# Fitting a helical minibinder to NlpE

The binding site on the copper resistance protein NlpE from Bacteroidota posed a problem of mixed chemistry. Its strands and loops set aromatic and aliphatic side chains among charged ones, so a binder had to cover nonpolar surface without stranding polar groups away from water.

Target sequence: MKTCFILGCALFGMAACKNNTSKNGASAAKDISGCYHFIHDKDTVFLHLTAAGKTVTGTLSYNYFEKDKSTGSIKGKLYGDTIIADYRFTSEGMESVRQVALLKKGDTLVEGYGDVTEQNGKMVFTNPDSLVYNNDNVLQRTDCP

Starting binder, 67 residues: QPLSLREFLALFEEFQEAAGQREERRRLREQLKRQVQLLESSSSIEMPWLVRSARARIAVADAEEAQ

Predicted starting complex, target first:
């Protein structure tokens, strides 16, 4: 008598292949969300980023040695791997607004720099498609406090 | 003699507007480069982001001229 009949579980094995799919859209947004920091000598930058779809929000602080601390919030959009956001911050007791640009490179976010102008009291990138993403501020993923 | 932040921004905007005017852009780039050095070394900068933005654009322009 053949024991191959007990392996009618072969049909079960085929059915198990159907259940591996999951919803991945929300996972992609979560992949960029989290905390990031840059630490070099006495300079620190800290970012807490939350992404929901193409909308990004968060907090951003710059603490450069012997400079005034800059701390505030970001609100902006994700364009592929690029974030362009308004950074509303306080420095020297005064509130200001400028744009900030961040490029996702693996598990890091690289700050972008380039041509700027003042527009209605806000510093904005003149040409956001031509920014330089250099190694001046490479934010590494870290635990959120 | 470092420029004020407003004067520095005006110089940087003038450099940006000189795109396609190679000699004028080179002259403005050298002025901008000198101001970046003065502002970095004096530690009196109140907007380090603006200075970093200018430095990044100077580096691109220097690389383009070396070609």
């Amino acid at each position: 008598m053949k024991t191959c009949f007990i392996l009618g579980c072969a049909l079960f094995g085929m059915a198990a292949c159907k259940n591996n799919t999951s919803k991945n859209g929300a996972s992609a947004a979560k992949d960029i969300s989290g905390c990031y920091h840059f630490i070099h000598d006495k300079d620190t930058v800290f970012l807490h980023l939350t992404a929901a779809g193409k909308t990004v929000t968060g907090t951003l602080s710059y603490n450069y040695f012997e400079k005034d601390k800059s701390t505030g919030s970001i609100k902006g959009k994700l364009y592929g791997d690029t974030i362009i956001a308004d950074y509303r911050f306080t420095s020297e007791g005064m509130e200001s607004v400028r744009q900030v640009a961040l490029l996702k490179k693996g598990d890091t976010l690289v700050e972008g720099y380039g041509d700027v102008t003042e527009q209605n009291g806000k510093m904005v990138f003149t040409n956001p498609d031509s920014l330089v993403y250099n190694n001046d501020n490479v934010l590494q993923r870290t635990d959120c406090p | 003699q470092p420029l004020s932040l407003r004067e520095f921004l005006a110089l940087f905007e003038e450099f940006q507007e000189a795109a396609g005017q190679r000699e004028e852009r080179r002259r403005l780039r050298e002025q901008l480069k000198r101001q970046v050095q003065l502002l970095e070394s004096s530690s009196s900068i109140e907007m380090p982001w603006l200075v970093r933005s200018a430095r990044a654009r100077i580096a691109v322009a220097d690389a383009e001229e070396a070609q």

The structures and outcomes described here were all computed, and experiments might show different binding effects.

At the start, the binder's first helix lay against the target's Asp115, Val116, Thr117 and Met123. Its third helix reached Tyr64 and Lys67 on one target loop and Tyr113 to Asp115 on another. In each round, a script made substitutions in the current lead, the best design up to that point, and the variant was compared with it.

## Round 1: L50A

L50A, in the binder's third helix, was predicted to be deleterious. Leu50 had rested against the target's Met123, whereas the alanine variant could not be placed reliably. A methyl group was probably too short to preserve that nonpolar contact, and leucine stayed.

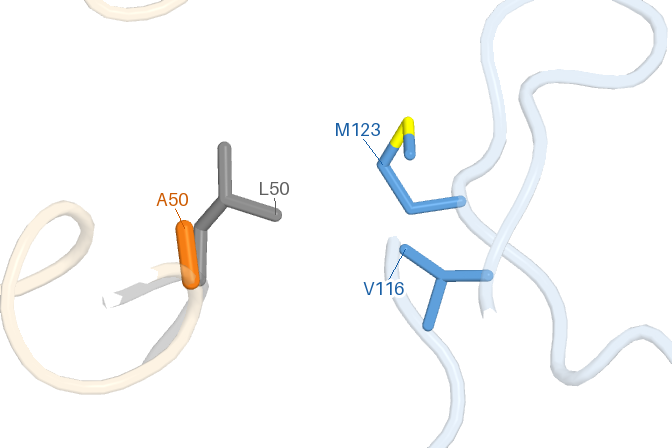
L50A beside the target's Val116 and Met123, with the old side chain gray, the new one orange and target residues blue. Only one of the repeated predictions is pictured each time, with dashes for its possible hydrogen bonds; the description keeps to bonds found in a majority of the models.

## Round 2: F12L

Computed binding went down sharply with F12L in the first helix. The binder's Phe12 had covered the target's Val116, and the variant's position on the target was uncertain. Leucine is also hydrophobic, so the ring's broad, flat shape may have mattered. Phenylalanine was retained.

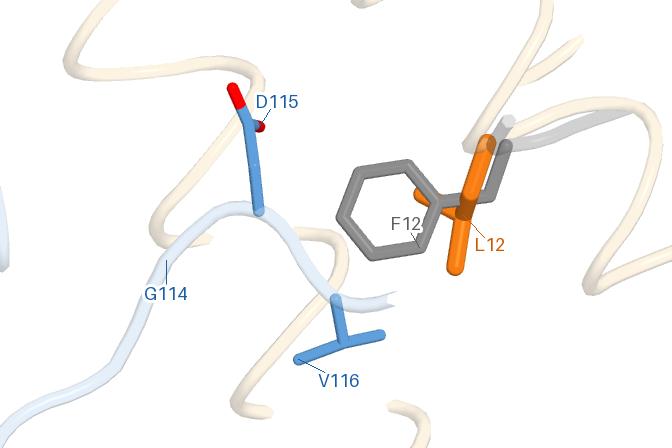
F12L laid onto the earlier design's pose, near the target's Gly114, Asp115 and Val116.

## Round 3: S53N

S53N, in the third helix, was predicted to be strongly beneficial. The binder's Ser53 had only grazed the target's Tyr113, Gly114 and Val116. Asparagine settled against them and hydrogen-bonded to the Gly114 backbone, although the binder's Gln16 lost its bond to the target's Thr126.

Glycine leaves its backbone accessible, and the longer amide plausibly filled a gap while supplying a polar partner. This variant became the current lead.

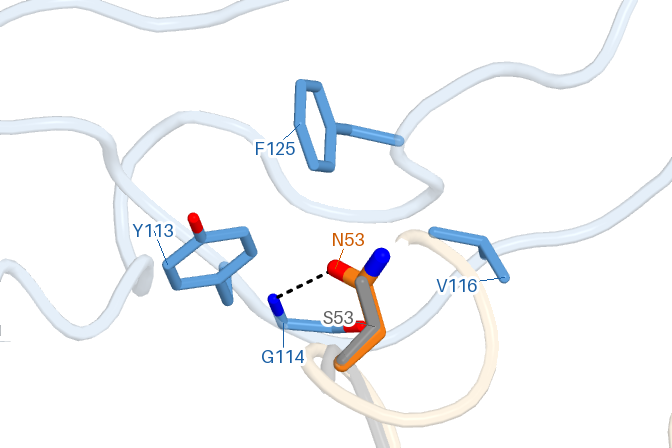
S53N among the target's Tyr113, Gly114, Val116 and Phe125.

## Round 4: Q16Y

With Q16Y in the first helix, computed binding went down steeply. The binder's Gln16 had lain along the target's Asp115 and hydrogen-bonded to the Val116 backbone. The variant yielded no trustworthy arrangement, but a rigid ring would probably struggle to reproduce the flexible amide's bond. Glutamine remained.

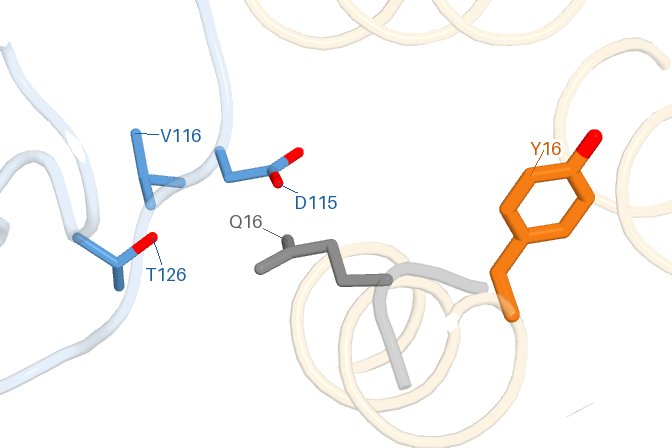
Q16Y overlaid on the earlier design's pose, with the target's Asp115, Val116 and Thr126.

## Round 5: S41G and I45L

S41G, in the loop before the third helix, and I45L, within that helix, were together predicted to be beneficial. The binder's Ser41 had lacked a steady partner, while glycine brushed the target's Lys67. At position 45, light contact shifted from the target's Lys67 to Asp68 and Ser91. The binder's Arg52 left the target's Tyr64.

These faint contacts explained little. Glycine's flexibility or leucine's greater helix preference could have helped, but neither was tested alone. Both entered the current lead.

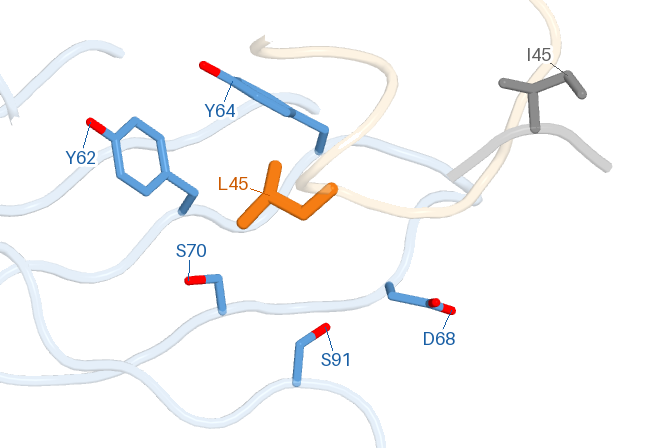
I45L with the old binder laid onto the new pose, near the target's Tyr62, Tyr64, Asp68, Ser70 and Ser91.

## Round 6: E13V

E13V, in the first helix, was predicted to be neutral. The binder's Glu13 had hydrogen-bonded to the target's Thr117, and valine leaned against that residue instead. The binder's Arg52 also regained the target's Tyr64. Threonine offers both a hydroxyl and a methyl group, which may explain why either partner served. The current lead kept glutamate.

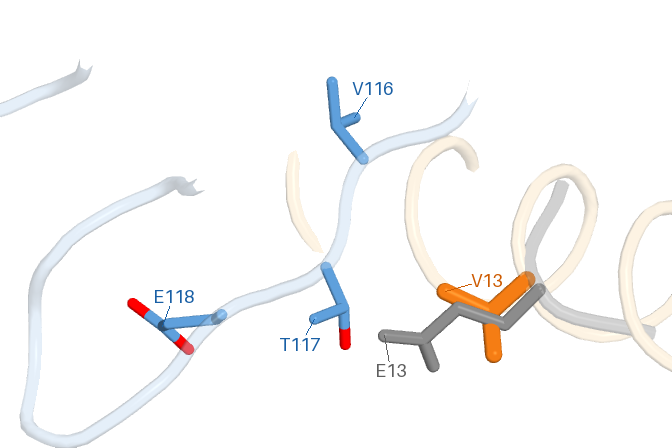
E13V next to the target's Val116, Thr117 and Glu118.

## Round 7: L45N and R52I

Pairing L45N with R52I in the third helix sent computed binding down by a large margin. The binder's Leu45 had skimmed the target's Asp68 and Ser91, while Arg52 had met the target's Tyr113 and formed a salt bridge with Asp136. No dependable placement emerged for the variant.

Both new residues suit a helix less well than those they replaced, and isoleucine cannot form a salt bridge. Their effects could not be separated, and neither was adopted.

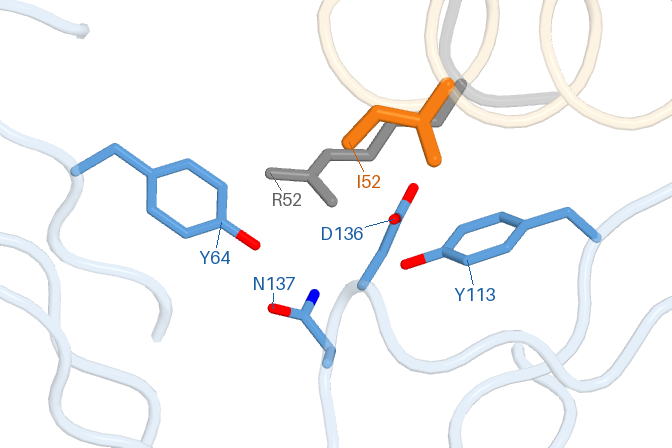
R52I superimposed on the earlier design's pose, with the target's Tyr64, Tyr113, Asp136 and Asn137.

## Round 8: P48Q

Computed binding went up with P48Q, early in the third helix. The binder's Pro48 had made only glancing contact with the target's Lys67. Glutamine lay firmly against it, and the binder's Leu45 gained contact with the target's Lys67, Asp68 and Lys69.

Replacing proline restores a backbone NH and may have let the helix sit closer to this loop. The substitution joined the current lead.

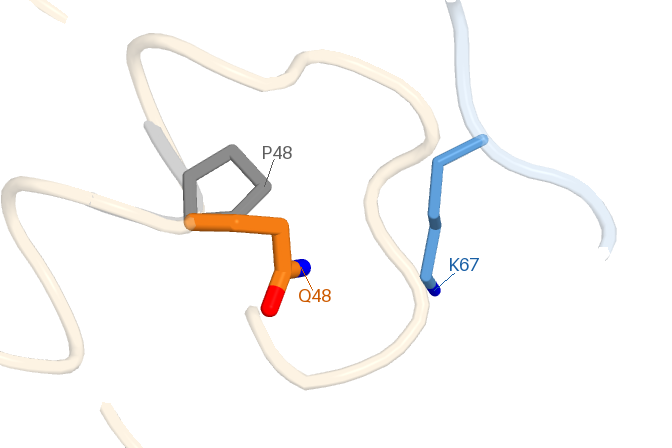
P48Q alongside the target's Lys67.

## Round 9: V60Y

V60Y, farther along the third helix, was predicted to be deleterious. The binder's Val60 had just reached the target's Val132, but tyrosine found no lasting partner. The binder's Asn53 gained contact with the target's Gly114, while Leu45 lost the target's Tyr62 and Glu46 lost its Phe89 and Ser96 contacts. The bulky ring may have shifted the helix, and valine stayed.

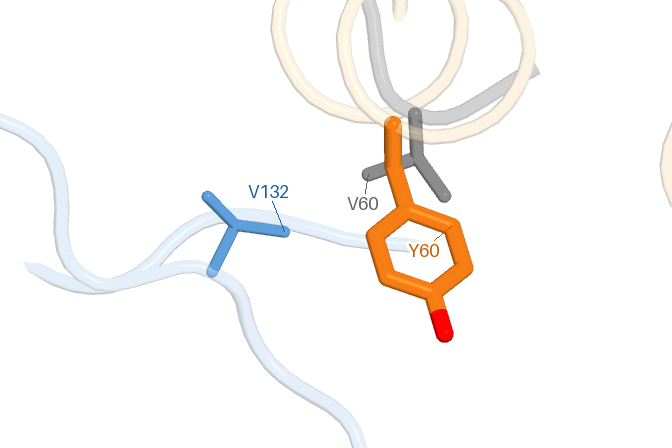
V60Y near the target's Val132.

## Round 10: W49L

W49L, in the third helix, brought computed binding down heavily. The binder's Trp49 had spanned the target's Arg98, Tyr113, Val116, Met123 and Phe125, whereas leucine reached only Tyr62 and Arg98. The binder's Leu45 also withdrew from the target's Lys67 to Lys69, although Ala56 gained the target's Tyr113.

An indole can cover nonpolar surface and lie against arginine at once, and leucine was probably too small to do both. Tryptophan was kept.

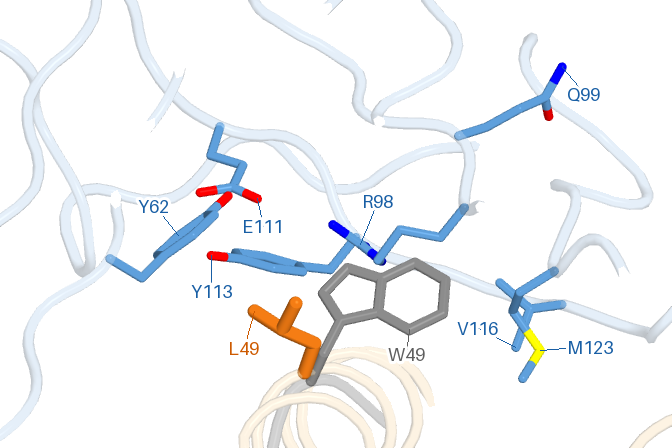
W49L with the target's Tyr62, Arg98, Tyr113, Val116 and Met123.

## Round 11: F12V

The first-helix substitution F12V was predicted to be deleterious. Contact with the target's Val116 dwindled to a light touch, and the binder's Leu45 lost the target's Lys67. This again suggested a preference for the ring, though size could not explain why valine fared less badly than leucine had. Phenylalanine remained.

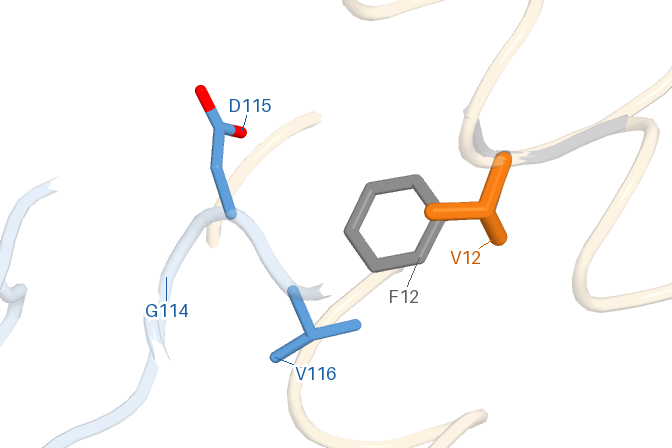
F12V facing the target's Gly114, Asp115 and Val116.

## Round 12: F12N and R55K

Computed binding went down when F12N in the first helix accompanied R55K in the third. The binder's Phe12 had covered the target's Val116, and Arg55 had brushed the target's Asp136; neither replacement held a steady contact. The binder's Leu45 lost the target's Lys67, while Gln16 and Asn53 gained the target's Thr126 and Gly114, respectively.

Losing the ring fitted the earlier results, but lysine's share was unknown. Both substitutions were discarded.

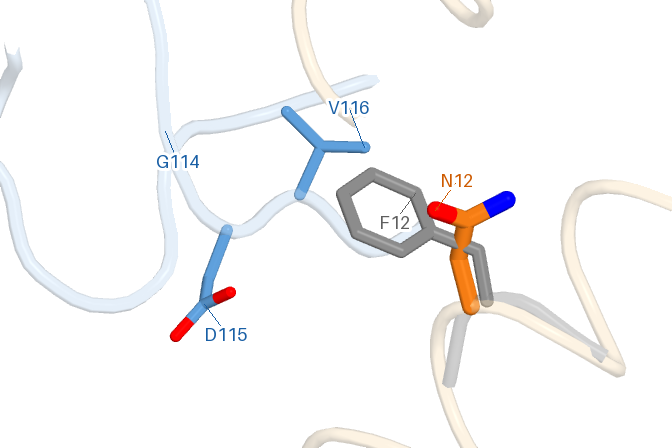
F12N by the target's Gly114, Asp115 and Val116.

## Round 13: L45G and N53A

The third-helix pair L45G and N53A was predicted to be deleterious. The binder's Leu45 had nestled among the target's Tyr62, Tyr64 and Lys67 to Ser70, but glycine merely grazed Ser70 and Ser91. Alanine at position 53 lost the bond to the target's Gly114 backbone and only skimmed that loop. The binder's Glu46 also left the target's Phe89 and Ser96.

Either truncation could have loosened the fit, and neither was carried forward.

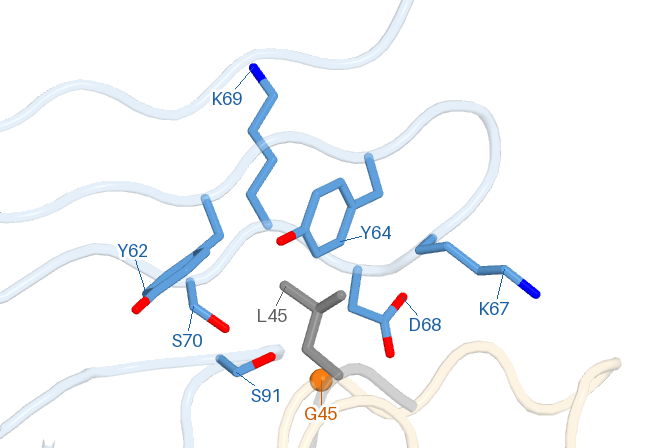
L45G amid the target's Tyr62, Tyr64, Lys67, Asp68, Lys69 and Ser70.

## Round 14: R52M

Computed binding held level with R52M in the third helix. Methionine kept contact with the target's Tyr113 and replaced the Asp136 salt bridge with an uncharged contact. It gave up the target's Tyr64, which the binder's Gln48 picked up. A long, flexible chain therefore seemed sufficient here even without charge. The current lead retained arginine.

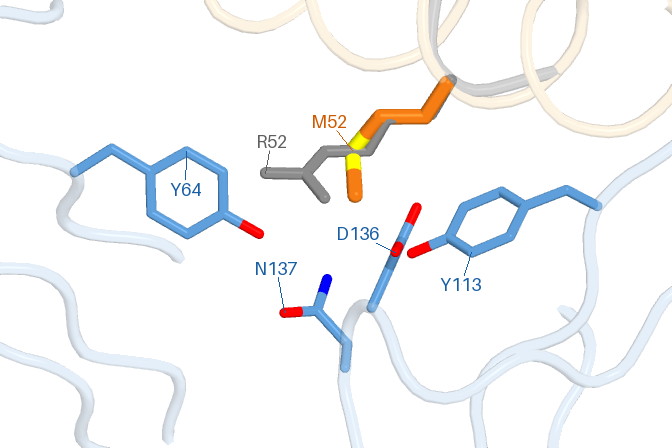
R52M with the target's Tyr64, Tyr113, Asp136 and Asn137.

## Round 15: G41Q

In the binder's loop, G41Q was predicted to be neutral. Both residues only brushed the target's Lys67, and the binder's Asn53 gained contact with the target's Gly114. This tolerance suggested that the loop did not need glycine's special flexibility, though glycine stayed.

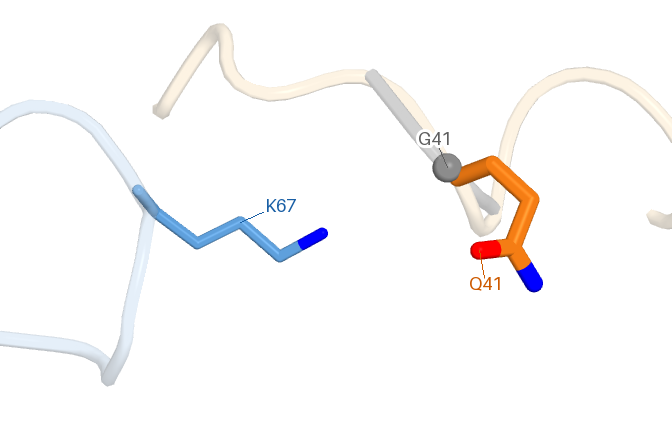
G41Q close to the target's Lys67.

## Round 16: Q16L and R52M

Combining Q16L in the first helix with R52M in the third drove computed binding down. The binder's Leu16 still touched the target's Asp115 but could not hydrogen-bond to the Val116 backbone, and Met52 retained only the target's Tyr113. Among other shifts, the binder's Glu46 lost the target's Phe89 and Ser96.

Because R52M alone had been neutral in the predictions, the lost amide at position 16 was the likelier cause. The pair was rejected.

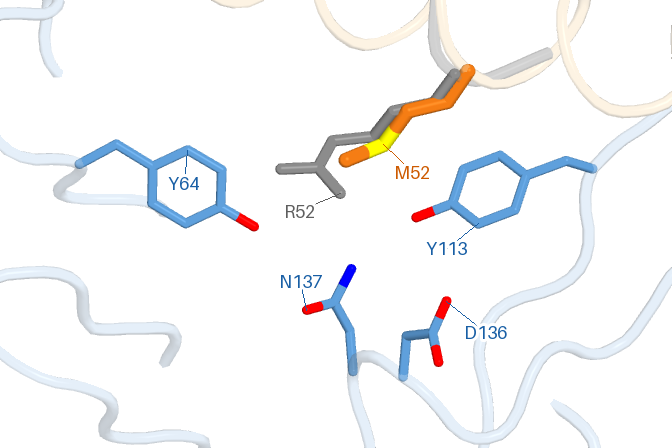
R52M in the double variant, near the target's Tyr64, Tyr113, Asp136 and Asn137.

## Round 17: E40L

E40L, in the second helix, left computed binding essentially unchanged. Glutamate and leucine each made only marginal contact with the target's Lys67, so the negative charge apparently contributed little. Glutamate was retained.

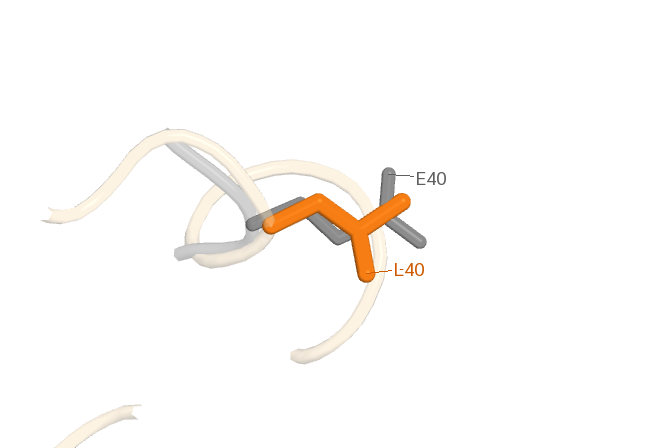
E40L, with no target residue close enough to be drawn.

## Round 18: L50R

L50R, in the third helix, was predicted to be strongly deleterious. Where leucine had pressed against the target's Met123, arginine only skimmed it and Val116. Despite some gains along the third helix, the binder's Leu9, Phe12 and Glu13 lost their respective contacts with the target's Met123, Val116 and Thr117.

A charged group at this nonpolar patch may have pushed the first helix away. Leucine stayed.

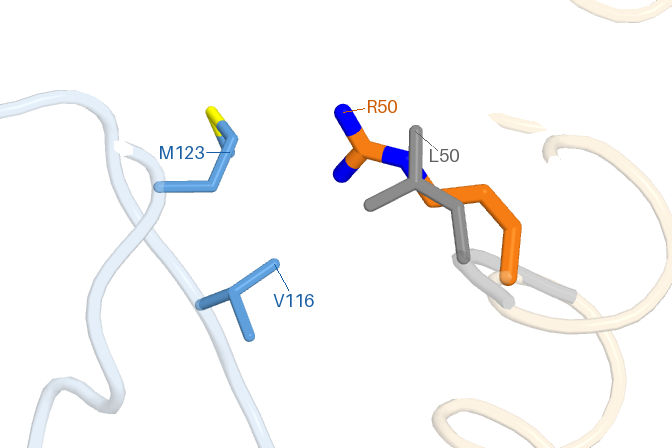
L50R at the target's Val116 and Met123.

## Round 19: L50Y

Computed binding went down with L50Y in the third helix. Tyrosine contacted the target's Val116 as well as Met123, and the binder's Arg52, Asn53 and Ala56 gained contacts too. However, the binder's Ser42, Leu45 and Gln48 all lost the target's Lys67. The larger ring may have tilted the binder away from that loop, and it was not adopted.

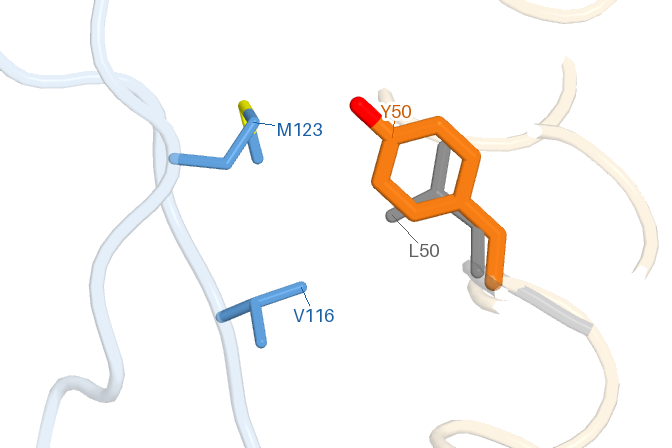
L50Y against the target's Val116 and Met123.

## The final design

The best design came from round 8 and carried S41G, I45L, P48Q and S53N. Its predicted binding was far better than that of the starting design, and its interface was modelled with confidence.

Final binder: QPLSLREFLALFEEFQEAAGQREERRRLREQLKRQVQLLEGSSSLEMQWLVRNARARIAVADAEEAQ

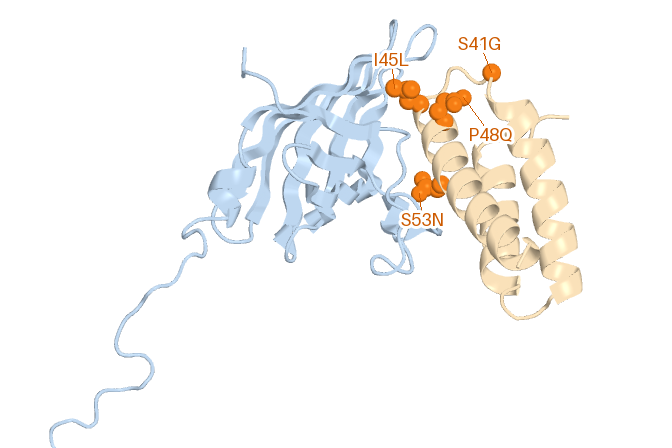
The final complex, with the target pale blue, the binder pale orange and side chains that differ from the start as orange spheres.

## What this target wants from a binder

The predictions favored a closely fitted nonpolar core around the target's Val116 and Met123, made from the binder's Trp49, Phe12 and Leu50. Positions 12 and 49 preferred their aromatic rings to smaller side chains. Position 50 preferred leucine to the smaller, larger and charged alternatives tried.

Beside that core, the predictions favored amides that reached the target's backbone, with the binder's Asn53 bonding to Gly114 and its Gln16 to Val116. Along the target loop containing Lys67, they favored glutamine over proline at binder position 48. The binder's Leu45 fitted there too, although it was never changed alone.

Binder positions 13, 40 and 41 tolerated different chemistry, and position 52 accepted long, flexible methionine. The changes to avoid, according to the predictions, were shrinking the core, putting arginine into it, giving up the backbone-binding amides, and adding tyrosine's bulk at positions 16, 50 or 60.